# An antibody Fv against an acidic helical surface

A surface crowded with carboxylates is hard to bind: they are well solvated, and an antibody that covers them has to replace the water it displaces. The target here, a bacterial protein annotated as a conserved domain protein, offers such a site, mostly helical, with hydrophobic side chains scattered among the acids. All structures and binding effects below are computed, and none has been measured.

Target: MLLKDNQELQLIKNSIIEGMLDYIVNDDNPAYTKADVEEFDRILEEHLLALSKTENKNSAMKCVKMTVIKLNQLNQKAGEELIETDQREGICEYIIKAGVLLGFNNENEDITEEWREW

Starting Fv: VH: QVQLVQSGAEVKKPGASVKVSCKASGYEAEVRYISWVRQAPGQGIEWMGWIFGYNDSTNYAQKVQGRVTMTTDRSTSTAYMDLRSLRSDDTAVYYCARLGYSFGRRSDGSYAMDVWGQGTTVTVSS VL: DVVMTQSPLSLPVTLGQPASISCRSSQSLQRLFFGGGLNWFQQRPGQSPRRLIYKASYRDSGVPDRFSGSGSGTDFTLKISRVEAEDVGFYYCMQMLYPERTFGGGTKVEIK

Predicted structure:
């Protein structure tokens, strides 16, 4: 089974994207754009591809670090308003779940905490 | 406010197909995430599946897997549920709904209100 | 698949008295950052369902404060502190944590 085909991962990502798109549609002066959401989507999909190629926890954690740093940078470009509480919670669940599915961490480990700025 | 307006009632014979439409209307209406449920006469609510129109991802209930296709048309803000190989136990009221997500609430902590279509009665009889 | 079990199936209540509906999930709805993928819906006769409670305990806009939700993990409760005539109908729990959006079997509330 490919990570990109996992329905729980897709549900989490789609839920985050729905919230971002809903904000853009309903705000008079949104802080970020649909293009930012598309880049967010791309970063999370690329994470699954990169993680699937790892063979041990050390290389998996390097993938997690890289993804979190890309998200830090995207959020900074969006004036720190792309990733708020609900987005943070969803992104953390997504990254944690992907690692659980490949056997690198358990559900109770916040493997993103060290590097995230959001 | 967003409304979901469904197509009219259908009477079908066993083996036929039905395609129910669900149009989002109102200010800033979009069809992005739509769930489909049904309710047989005198029964509870049964989930059939969802579609996320942003990327067309779907998830179907096991009971209807292989017989259902859910699609969206962003240009008309309409979602569709196509159920094939109909049987008498498919007789039900079919609802489309826009339901909230655990991770999709707005920055003020609120969830978007759920929005339900009015229901479409599908009767399957010989 | 996640199975949602409601009890009771039928709940006759005297006007002005409390009512309580139980919902149990076959799998925990608790996550590290989120513990409330449980919703409650009301369906009055002849109407579409309407959400009352989301995330186990939060009331939707316009829902009277006599409705409250509680619980976590696998066990959840909907309470009506004082049942009114307009509360007659069916009540359903639904989990939204897992991709399949499974509903409980429903509870019929009626005035005796």
């Amino acid at each position: 089974m490919l990570l990109k085909d996992n329905q729980e991962l897709q549900l989490i990502k789609n839920s985050i994207i729905e919230g971002m798109l809903d904000y853009i549609v309903n705000d008079d002066n949104p802080a970020y754009t649909k293009a930012d959401v598309e880049e967010f989507d791309r970063i999370l999909e690329e994470h699954l591809l990169a993680l699937s190629k790892t063979e041990n926890k050390n290389s998996a954690m390097k993938c997690v670090k890289m993804t979190v740093i890309k998200l830090n940078q995207l959020n900074q470009k969006a004036g720190e308003e792309l990733i708020e509480t609900d987005q943070r919670e969803g992104i953390c669940e997504y990254i944690i779940k992907a690692g659980v599915l490949l056997g690198f961490n358990n559900e109770n480990e916040d493997i993103t905490e060290e590097w995230r700025e959001w | 406010q967003v409304q979901l307006v469904q197509s009219g009632a259908e009477v079908k014979k066993p083996g036929a197909s039905v395609k129910v439409s669900c149009k989002a209307s109102g200010y800033e209406a979009e069809v992005r995430y739509i769930s489909w449920v049904r309710q047989a006469p005198g029964q509870g609510i049964e989930w059939m599946g969802w579609i996320f129109g942003y990327n067309d991802s779907t998830n179907y209930a096991q009971k209807v897997q292989g017989r259902v296709t859910m699609t969206t048309d962003r240009s008309t803000s309409t979602a569709y549920m196509d159920l094939r190989s109909l049987r008498s136990d498919d007789t039900a009221v079919y609802y489309c709904a826009r339901l909230g997500y655990s991770f999709g609430r707005r920055s003020d902590g609120s969830y978007a209100m759920d929005v339900w279509g009015q229901g479409t009665t599908v009767t399957v009889s010989s | 698949d996640v199975v949602m079990t409601q009890s009771p199936l039928s709940l006759p209540v005297t006007l002005g008295q409390p009512a309580s509906i139980s919902c149990r999930s076959s799998q925990s709805l608790q996550r590290l950052f989120f513990g409330g993928g449980l919703n409650w819906f009301q369906q009055r006769p002849g109407q579409s369902p309407r959400r009352l409670i989301y995330k186990a305990s939060y009331r939707d806009s316009g829902v009277p404060d006599r409705f409250s939700g509680s619980g976590s993990g696998t066990d959840f409760t909907l309470k009506i502190s004082r049942v009114e005539a307009e509360d007659v109908g069916f009540y359903y729990c639904m989990q939204m944590l897992y991709p399949e959006r499974t509903f409980g079997g429903g509870t019929k509330v009626e005035i005796k």

Numbering is sequential along each chain and follows no antibody convention. Each mutant is made from the best design so far and compared with it.

## The CDR-H3 and CDR-L1 loops

Heavy-chain Y101T replaces a CDR-H3 tyrosine that rests against target S15. Predicted binding is improved, and the mutation is kept. The threonine only grazes target S15 and G19, and heavy-chain R98 loses its salt bridge to target D22. A smaller residue may let the loop settle better, but the contacts do not explain the gain.

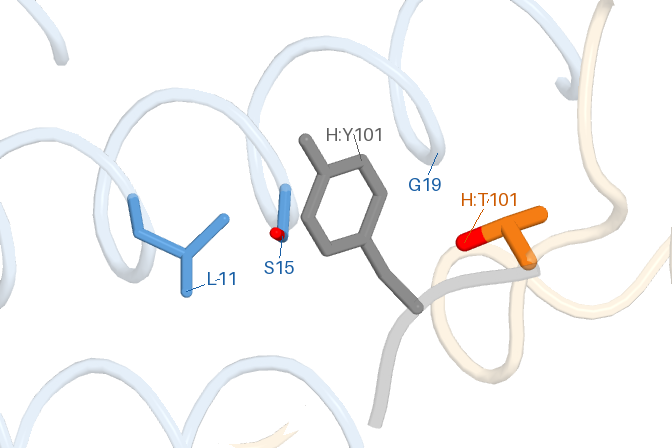
Heavy-chain Y101T near target L11, S15 and G19, with the old side chain gray, the new one orange and target residues blue. Dashes in these pictures mark polar contacts in a single prediction; the description keeps to bonds found in a majority of the models.

Light-chain G35K adds a side chain at a CDR-L1 position with no lasting target contact. The mutant comes out ahead in the prediction and is carried forward. The lysine finds no steady partner either, although heavy-chain V31 now meets target L21 and heavy-chain Y33 gains a backbone hydrogen bond with target E18. Extra positive charge near an acidic surface may help.

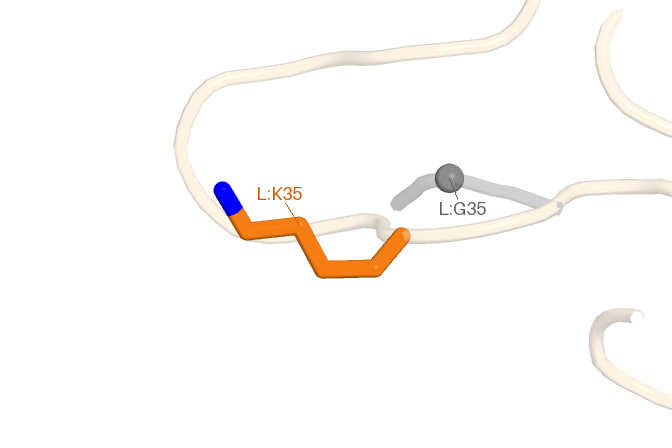
Light-chain G35K, with no target residue close enough to draw.

Heavy-chain R106S removes a CDR-H3 arginine that pairs with target D22 and lies against N26. The change is computed to be unfavorable and is dropped. Serine holds no target contact, suggesting that this design relies on the arginine to grip that end of the helix.

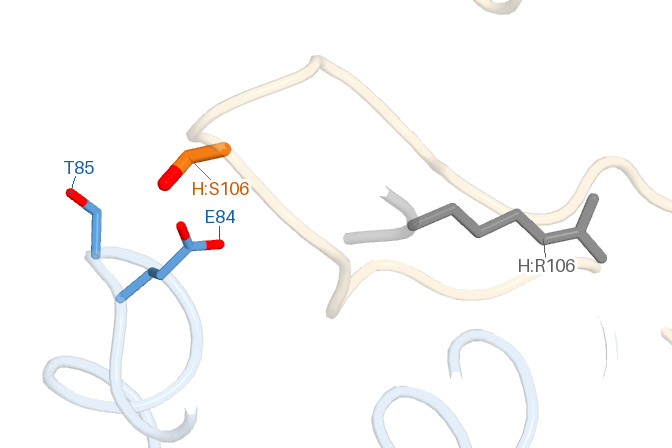
Heavy-chain R106S near target E84 and T85, with the old binder laid onto the new pose.

Heavy-chain V31I is combined with light-chain R31H+E100K. The valine touches target L21, the arginine forms a salt bridge with target E8 and leans on E93, and the glutamate has no regular partner. The mutant underperforms in silico and is set aside. Histidine hydrogen-bonds to target E93 but gives up E8, while the isoleucine and lysine engage nothing consistently. This mutant alone cannot apportion the loss.

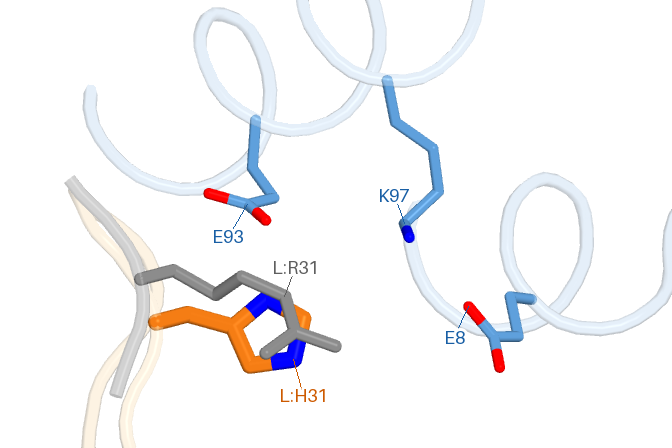
Light-chain R31H in the triple mutant, with target E8, E93 and K97.

Light-chain R31H alone replaces the same arginine between target E8 and E93. Predicted binding is sharply reduced, so arginine stays. Histidine again bonds to target E93, but the E8 salt bridge disappears, along with backbone hydrogen bonds elsewhere to target E18, D86 and E93. A shorter, mostly neutral side chain probably cannot substitute where arginine is reaching to E8.

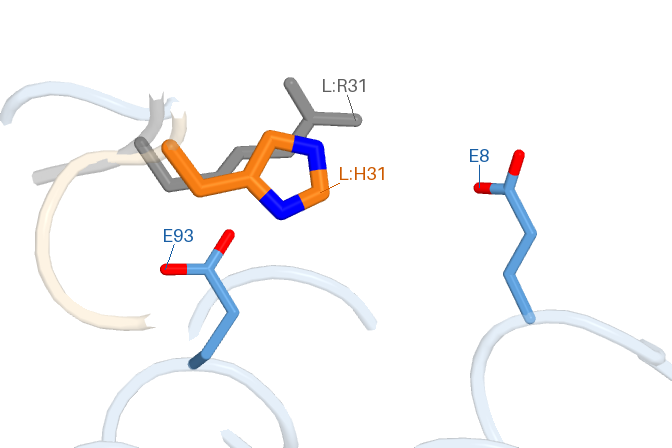
Light-chain R31H alone, with target E8 and E93.

Heavy-chain Y111L changes a CDR-H3 tyrosine that both touches and hydrogen-bonds to target D86. The mutation is predicted to be damaging and is not kept. Leucine makes no persistent contact, likely because it lacks both the reach and the hydroxyl that suit this carboxylate.

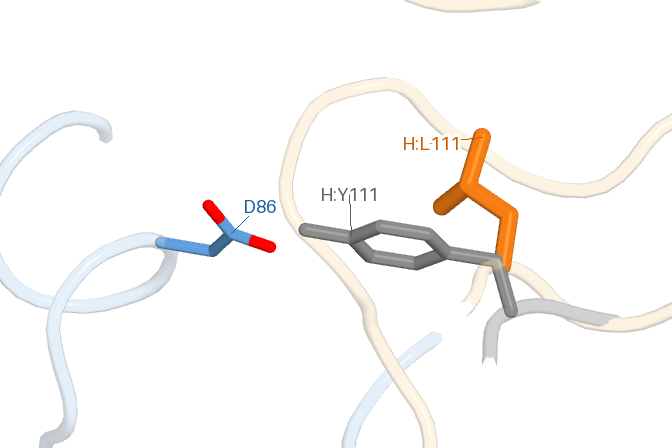
Heavy-chain Y111L with target D86.

## CDR-H1, CDR-H2 and the light-chain rim

Heavy-chain Y54N comes with light-chain F34A+K55Q. The CDR-H2 tyrosine covers target I17 and L21 and hydrogen-bonds to D41, the phenylalanine lies against target E93, and the lysine pairs with target D86. The mutant comes out far behind in the prediction and is discarded. Asparagine only brushes target N14 and I17, and glutamine loses D86, while alanine keeps E93 and adds a backbone hydrogen bond. Lost hydrophobic cover and lost charge are both plausible causes, and neither is isolated.

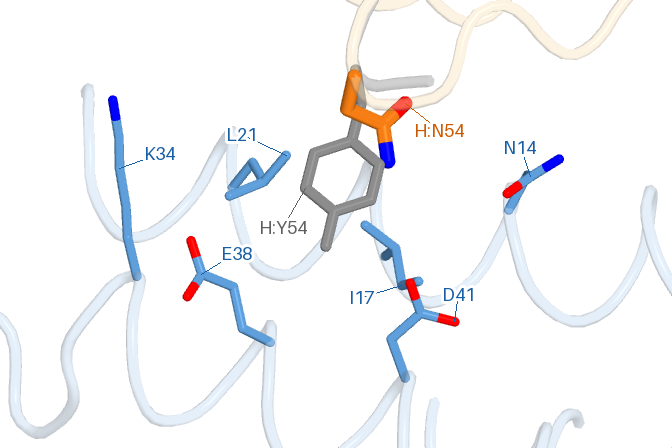
Heavy-chain Y54N with target N14, I17, L21 and D41 among the residues drawn.

Heavy-chain E30D shortens a CDR-H1 glutamate that forms a salt bridge with target K34. It is computed to be strongly unfavorable, and glutamate is retained. Aspartate has no stable partner, and heavy-chain V31 and F103 lose target L21 and I16, respectively. The charge is the same, so reach or loop shape is the likely issue.

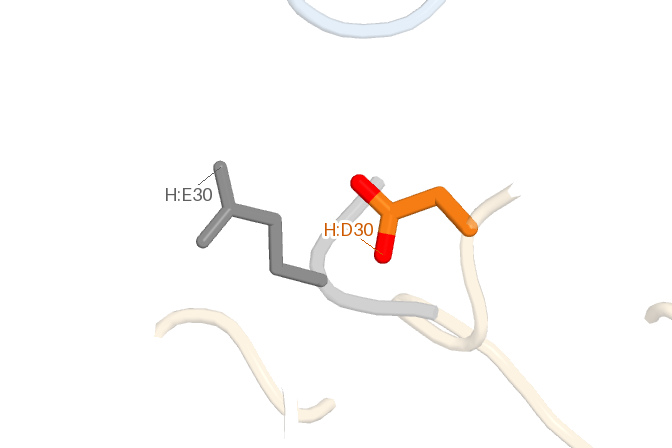
Heavy-chain E30D, with the old binder laid onto the new pose and no target residue close enough to draw.

Heavy-chain T58S joins light-chain L32F+Y98D. The threonine skims target Q7, the leucine sits against target N108 and D110 with a backbone hydrogen bond to E93, and the tyrosine contacts target E8. Predicted binding is reduced, and none of the three is kept. Serine behaves like threonine, phenylalanine retains the loop contacts without the hydrogen bond, and aspartate leaves E8 and only grazes target L11. Repulsion from E8 may contribute, but the effects cannot be separated.

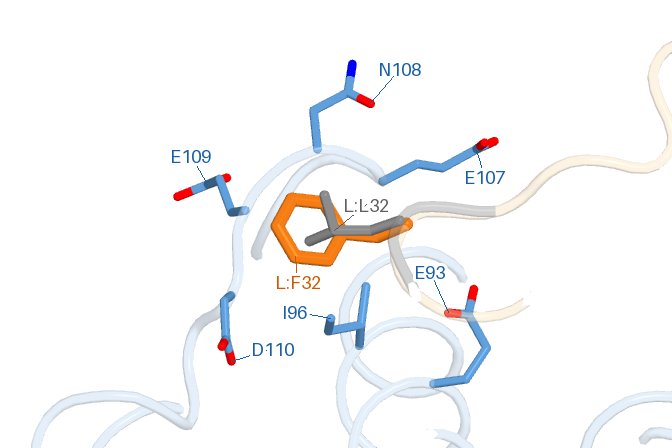
Light-chain L32F with target E93, I96 and the loop from E107 to D110.

Heavy-chain Y33K replaces a CDR-H1 tyrosine that lies over target N14 and E18 and makes a backbone hydrogen bond with E18. The mutant underperforms badly in silico and is dropped. Lysine keeps that bond and adds one to target S15, but the ring's packing is gone. This spot seems to need a broad aromatic surface more than a positive charge.

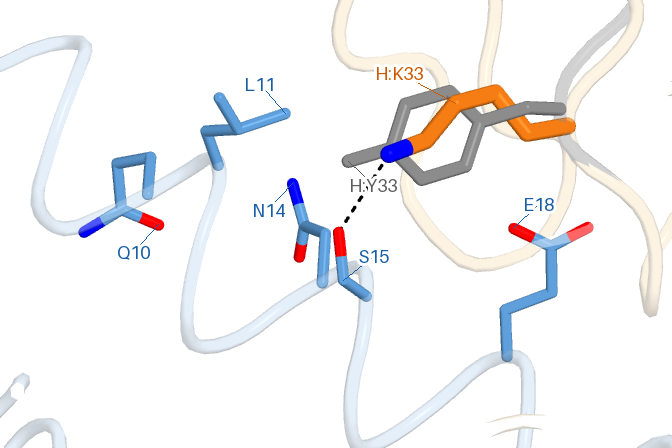
Heavy-chain Y33K with target Q10, L11, N14, S15 and E18.

Light-chain L32R changes the leucine that contacts target N108 and D110 and bonds through its backbone to E93. It is predicted to be damaging, so leucine remains. Arginine touches only N108 and forms no salt bridge despite the surrounding acids. As with phenylalanine, the backbone bond is lost, so larger side chains may seat this loop less well.

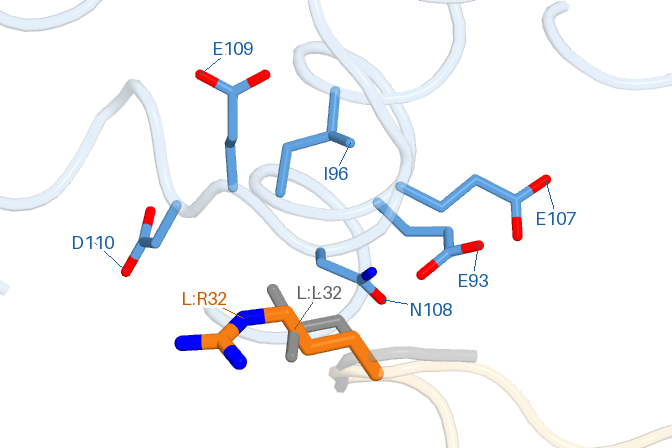
Light-chain L32R with target E93, I96 and the loop from E107 to D110.

Light-chain R31Y puts a ring in place of the arginine that pairs with target E8 and touches E93. The mutant comes out behind in the prediction and is not adopted. Tyrosine hydrogen-bonds to E8 and spreads over target I12, E93 and K97. Wider contact apparently does not repay trading the salt bridge for a neutral hydrogen bond.

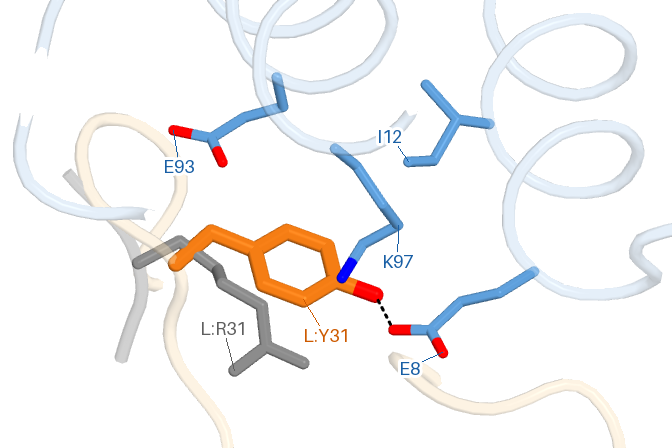
Light-chain R31Y with target E8, I12, E93 and K97.

## The helix face around target D22

Heavy-chain R32Y+Y33F is paired with light-chain F34W. The arginine forms a salt bridge with target D22, the tyrosine covers target N14 and E18, and the phenylalanine meets target E93. The mutant outperforms the best design so far in silico, and all three mutations are carried forward.

Heavy-chain Y32 lies against target E18 and D22 and hydrogen-bonds to D22 and N26. Heavy-chain F33 extends its packing to target L11 and S15, while light-chain W34 hardly reaches target E93. Light-chain K35 also gains a salt bridge to target E89. Fuller coverage of the helix is a plausible reason, though no single mutation can take the credit.

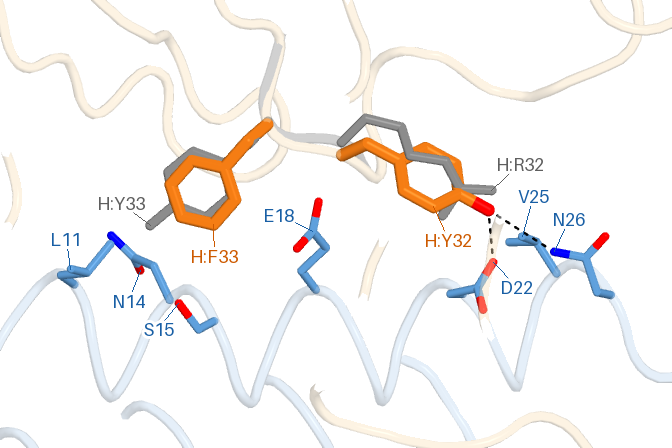
Heavy-chain R32Y+Y33F with target L11, N14, S15, E18, D22, V25 and N26.

Heavy-chain R106S returns in this new background, where the arginine still pairs with target D22 and touches N26. Predicted binding is essentially unchanged, and the mutation is not adopted. The loop rearranges: serine contacts target Y23 and hydrogen-bonds to target Y32 and the backbone of target E81. These contacts may compensate, or heavy-chain Y32 may now hold target D22 and N26 well enough to make the arginine dispensable.

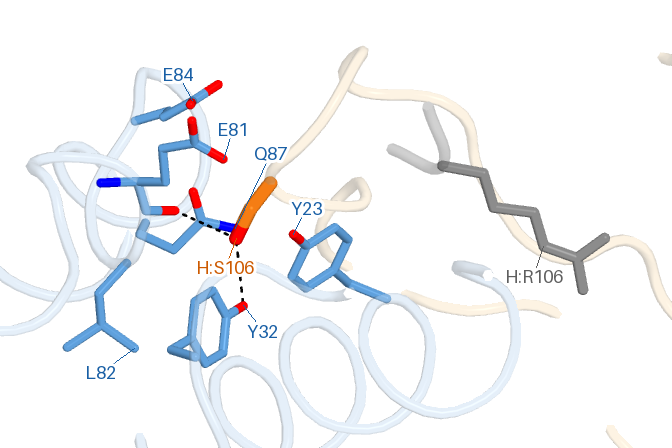
Heavy-chain R106S near target Y23, Y32 and E81, with the old binder laid onto the new pose.

## Light-chain loops near target L11 and E93

Light-chain L97K alters a CDR-L3 leucine in marginal contact with target L11. It is predicted to be tolerated, with no clear gain, and leucine stays. Lysine is just as peripheral, which probably explains why its charge matters little.

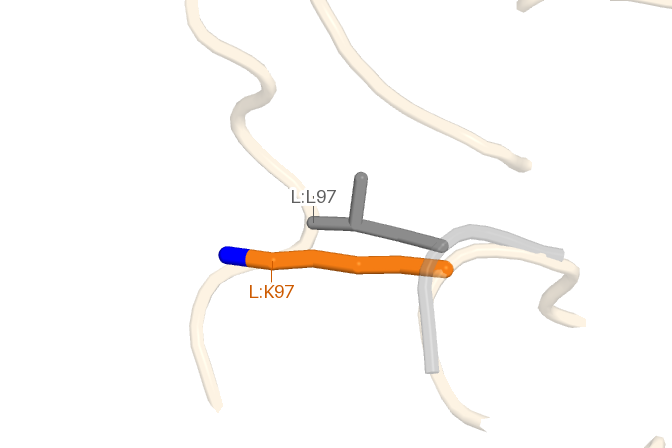
Light-chain L97K, with no target residue close enough to draw.

Light-chain R31H is tried again, with the arginine now paired to target E93 instead of E8 and close to the like charge of target K97. The mutant comes out about level in the prediction, and arginine is retained. Histidine touches and hydrogen-bonds to E93. The contrast with the earlier large penalty may arise because there is no E8 bridge to lose and some repulsion is relieved.

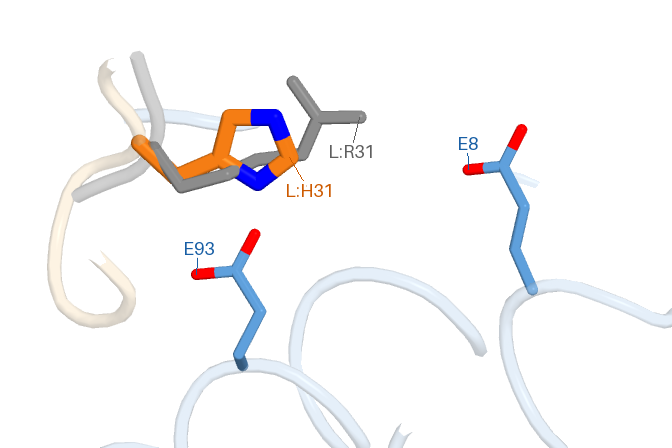
Light-chain R31H in the later background, with target E8 and E93.

## The whole interface

The best design overall carries heavy-chain R32Y+Y33F+Y101T and light-chain F34W+G35K. It comes out far ahead of the start in the prediction, and its interface is modelled with confidence.

Final Fv: VH: QVQLVQSGAEVKKPGASVKVSCKASGYEAEVYFISWVRQAPGQGIEWMGWIFGYNDSTNYAQKVQGRVTMTTDRSTSTAYMDLRSLRSDDTAVYYCARLGTSFGRRSDGSYAMDVWGQGTTVTVSS VL: DVVMTQSPLSLPVTLGQPASISCRSSQSLQRLFWKGGLNWFQQRPGQSPRRLIYKASYRDSGVPDRFSGSGSGTDFTLKISRVEAEDVGFYYCMQMLYPERTFGGGTKVEIK

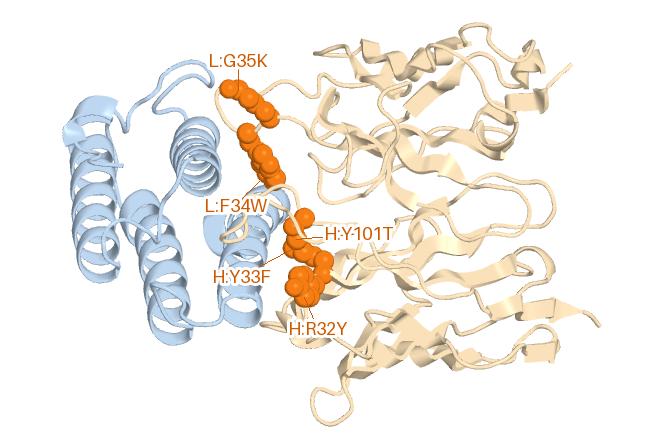
The final complex, with the target pale blue, the binder pale orange and side chains that differ from the start as orange spheres.

The predictions favor aromatic cover along the target helix from L11 to N26, supplied by heavy-chain Y32, F33, W50, F52 and Y54, with a compact threonine at heavy-chain 101. Heavy-chain F103 and light-chain L32 and F33 extend the nonpolar contact toward target G90, I96 and D110. Tyrosine suits places where a ring can pack while its hydroxyl meets an acid, as heavy-chain Y32, Y54 and Y111 do with target D22, D41 and D86.

Charge appears most useful where it reaches a partner: light-chain K35 and K55 at target E89 and D86, and a full-length glutamate at heavy-chain 30, which pairs with target K34 in an intermediate design. Light-chain R31 and heavy-chain R106 matter in one background and are replaceable in another, so a mutation deserves retesting after the interface changes. The predictions disfavor removing the rings at heavy-chain 33 and 111, shortening heavy-chain E30, and swapping a well-seated residue such as light-chain L32 for a cation merely because the target is acidic.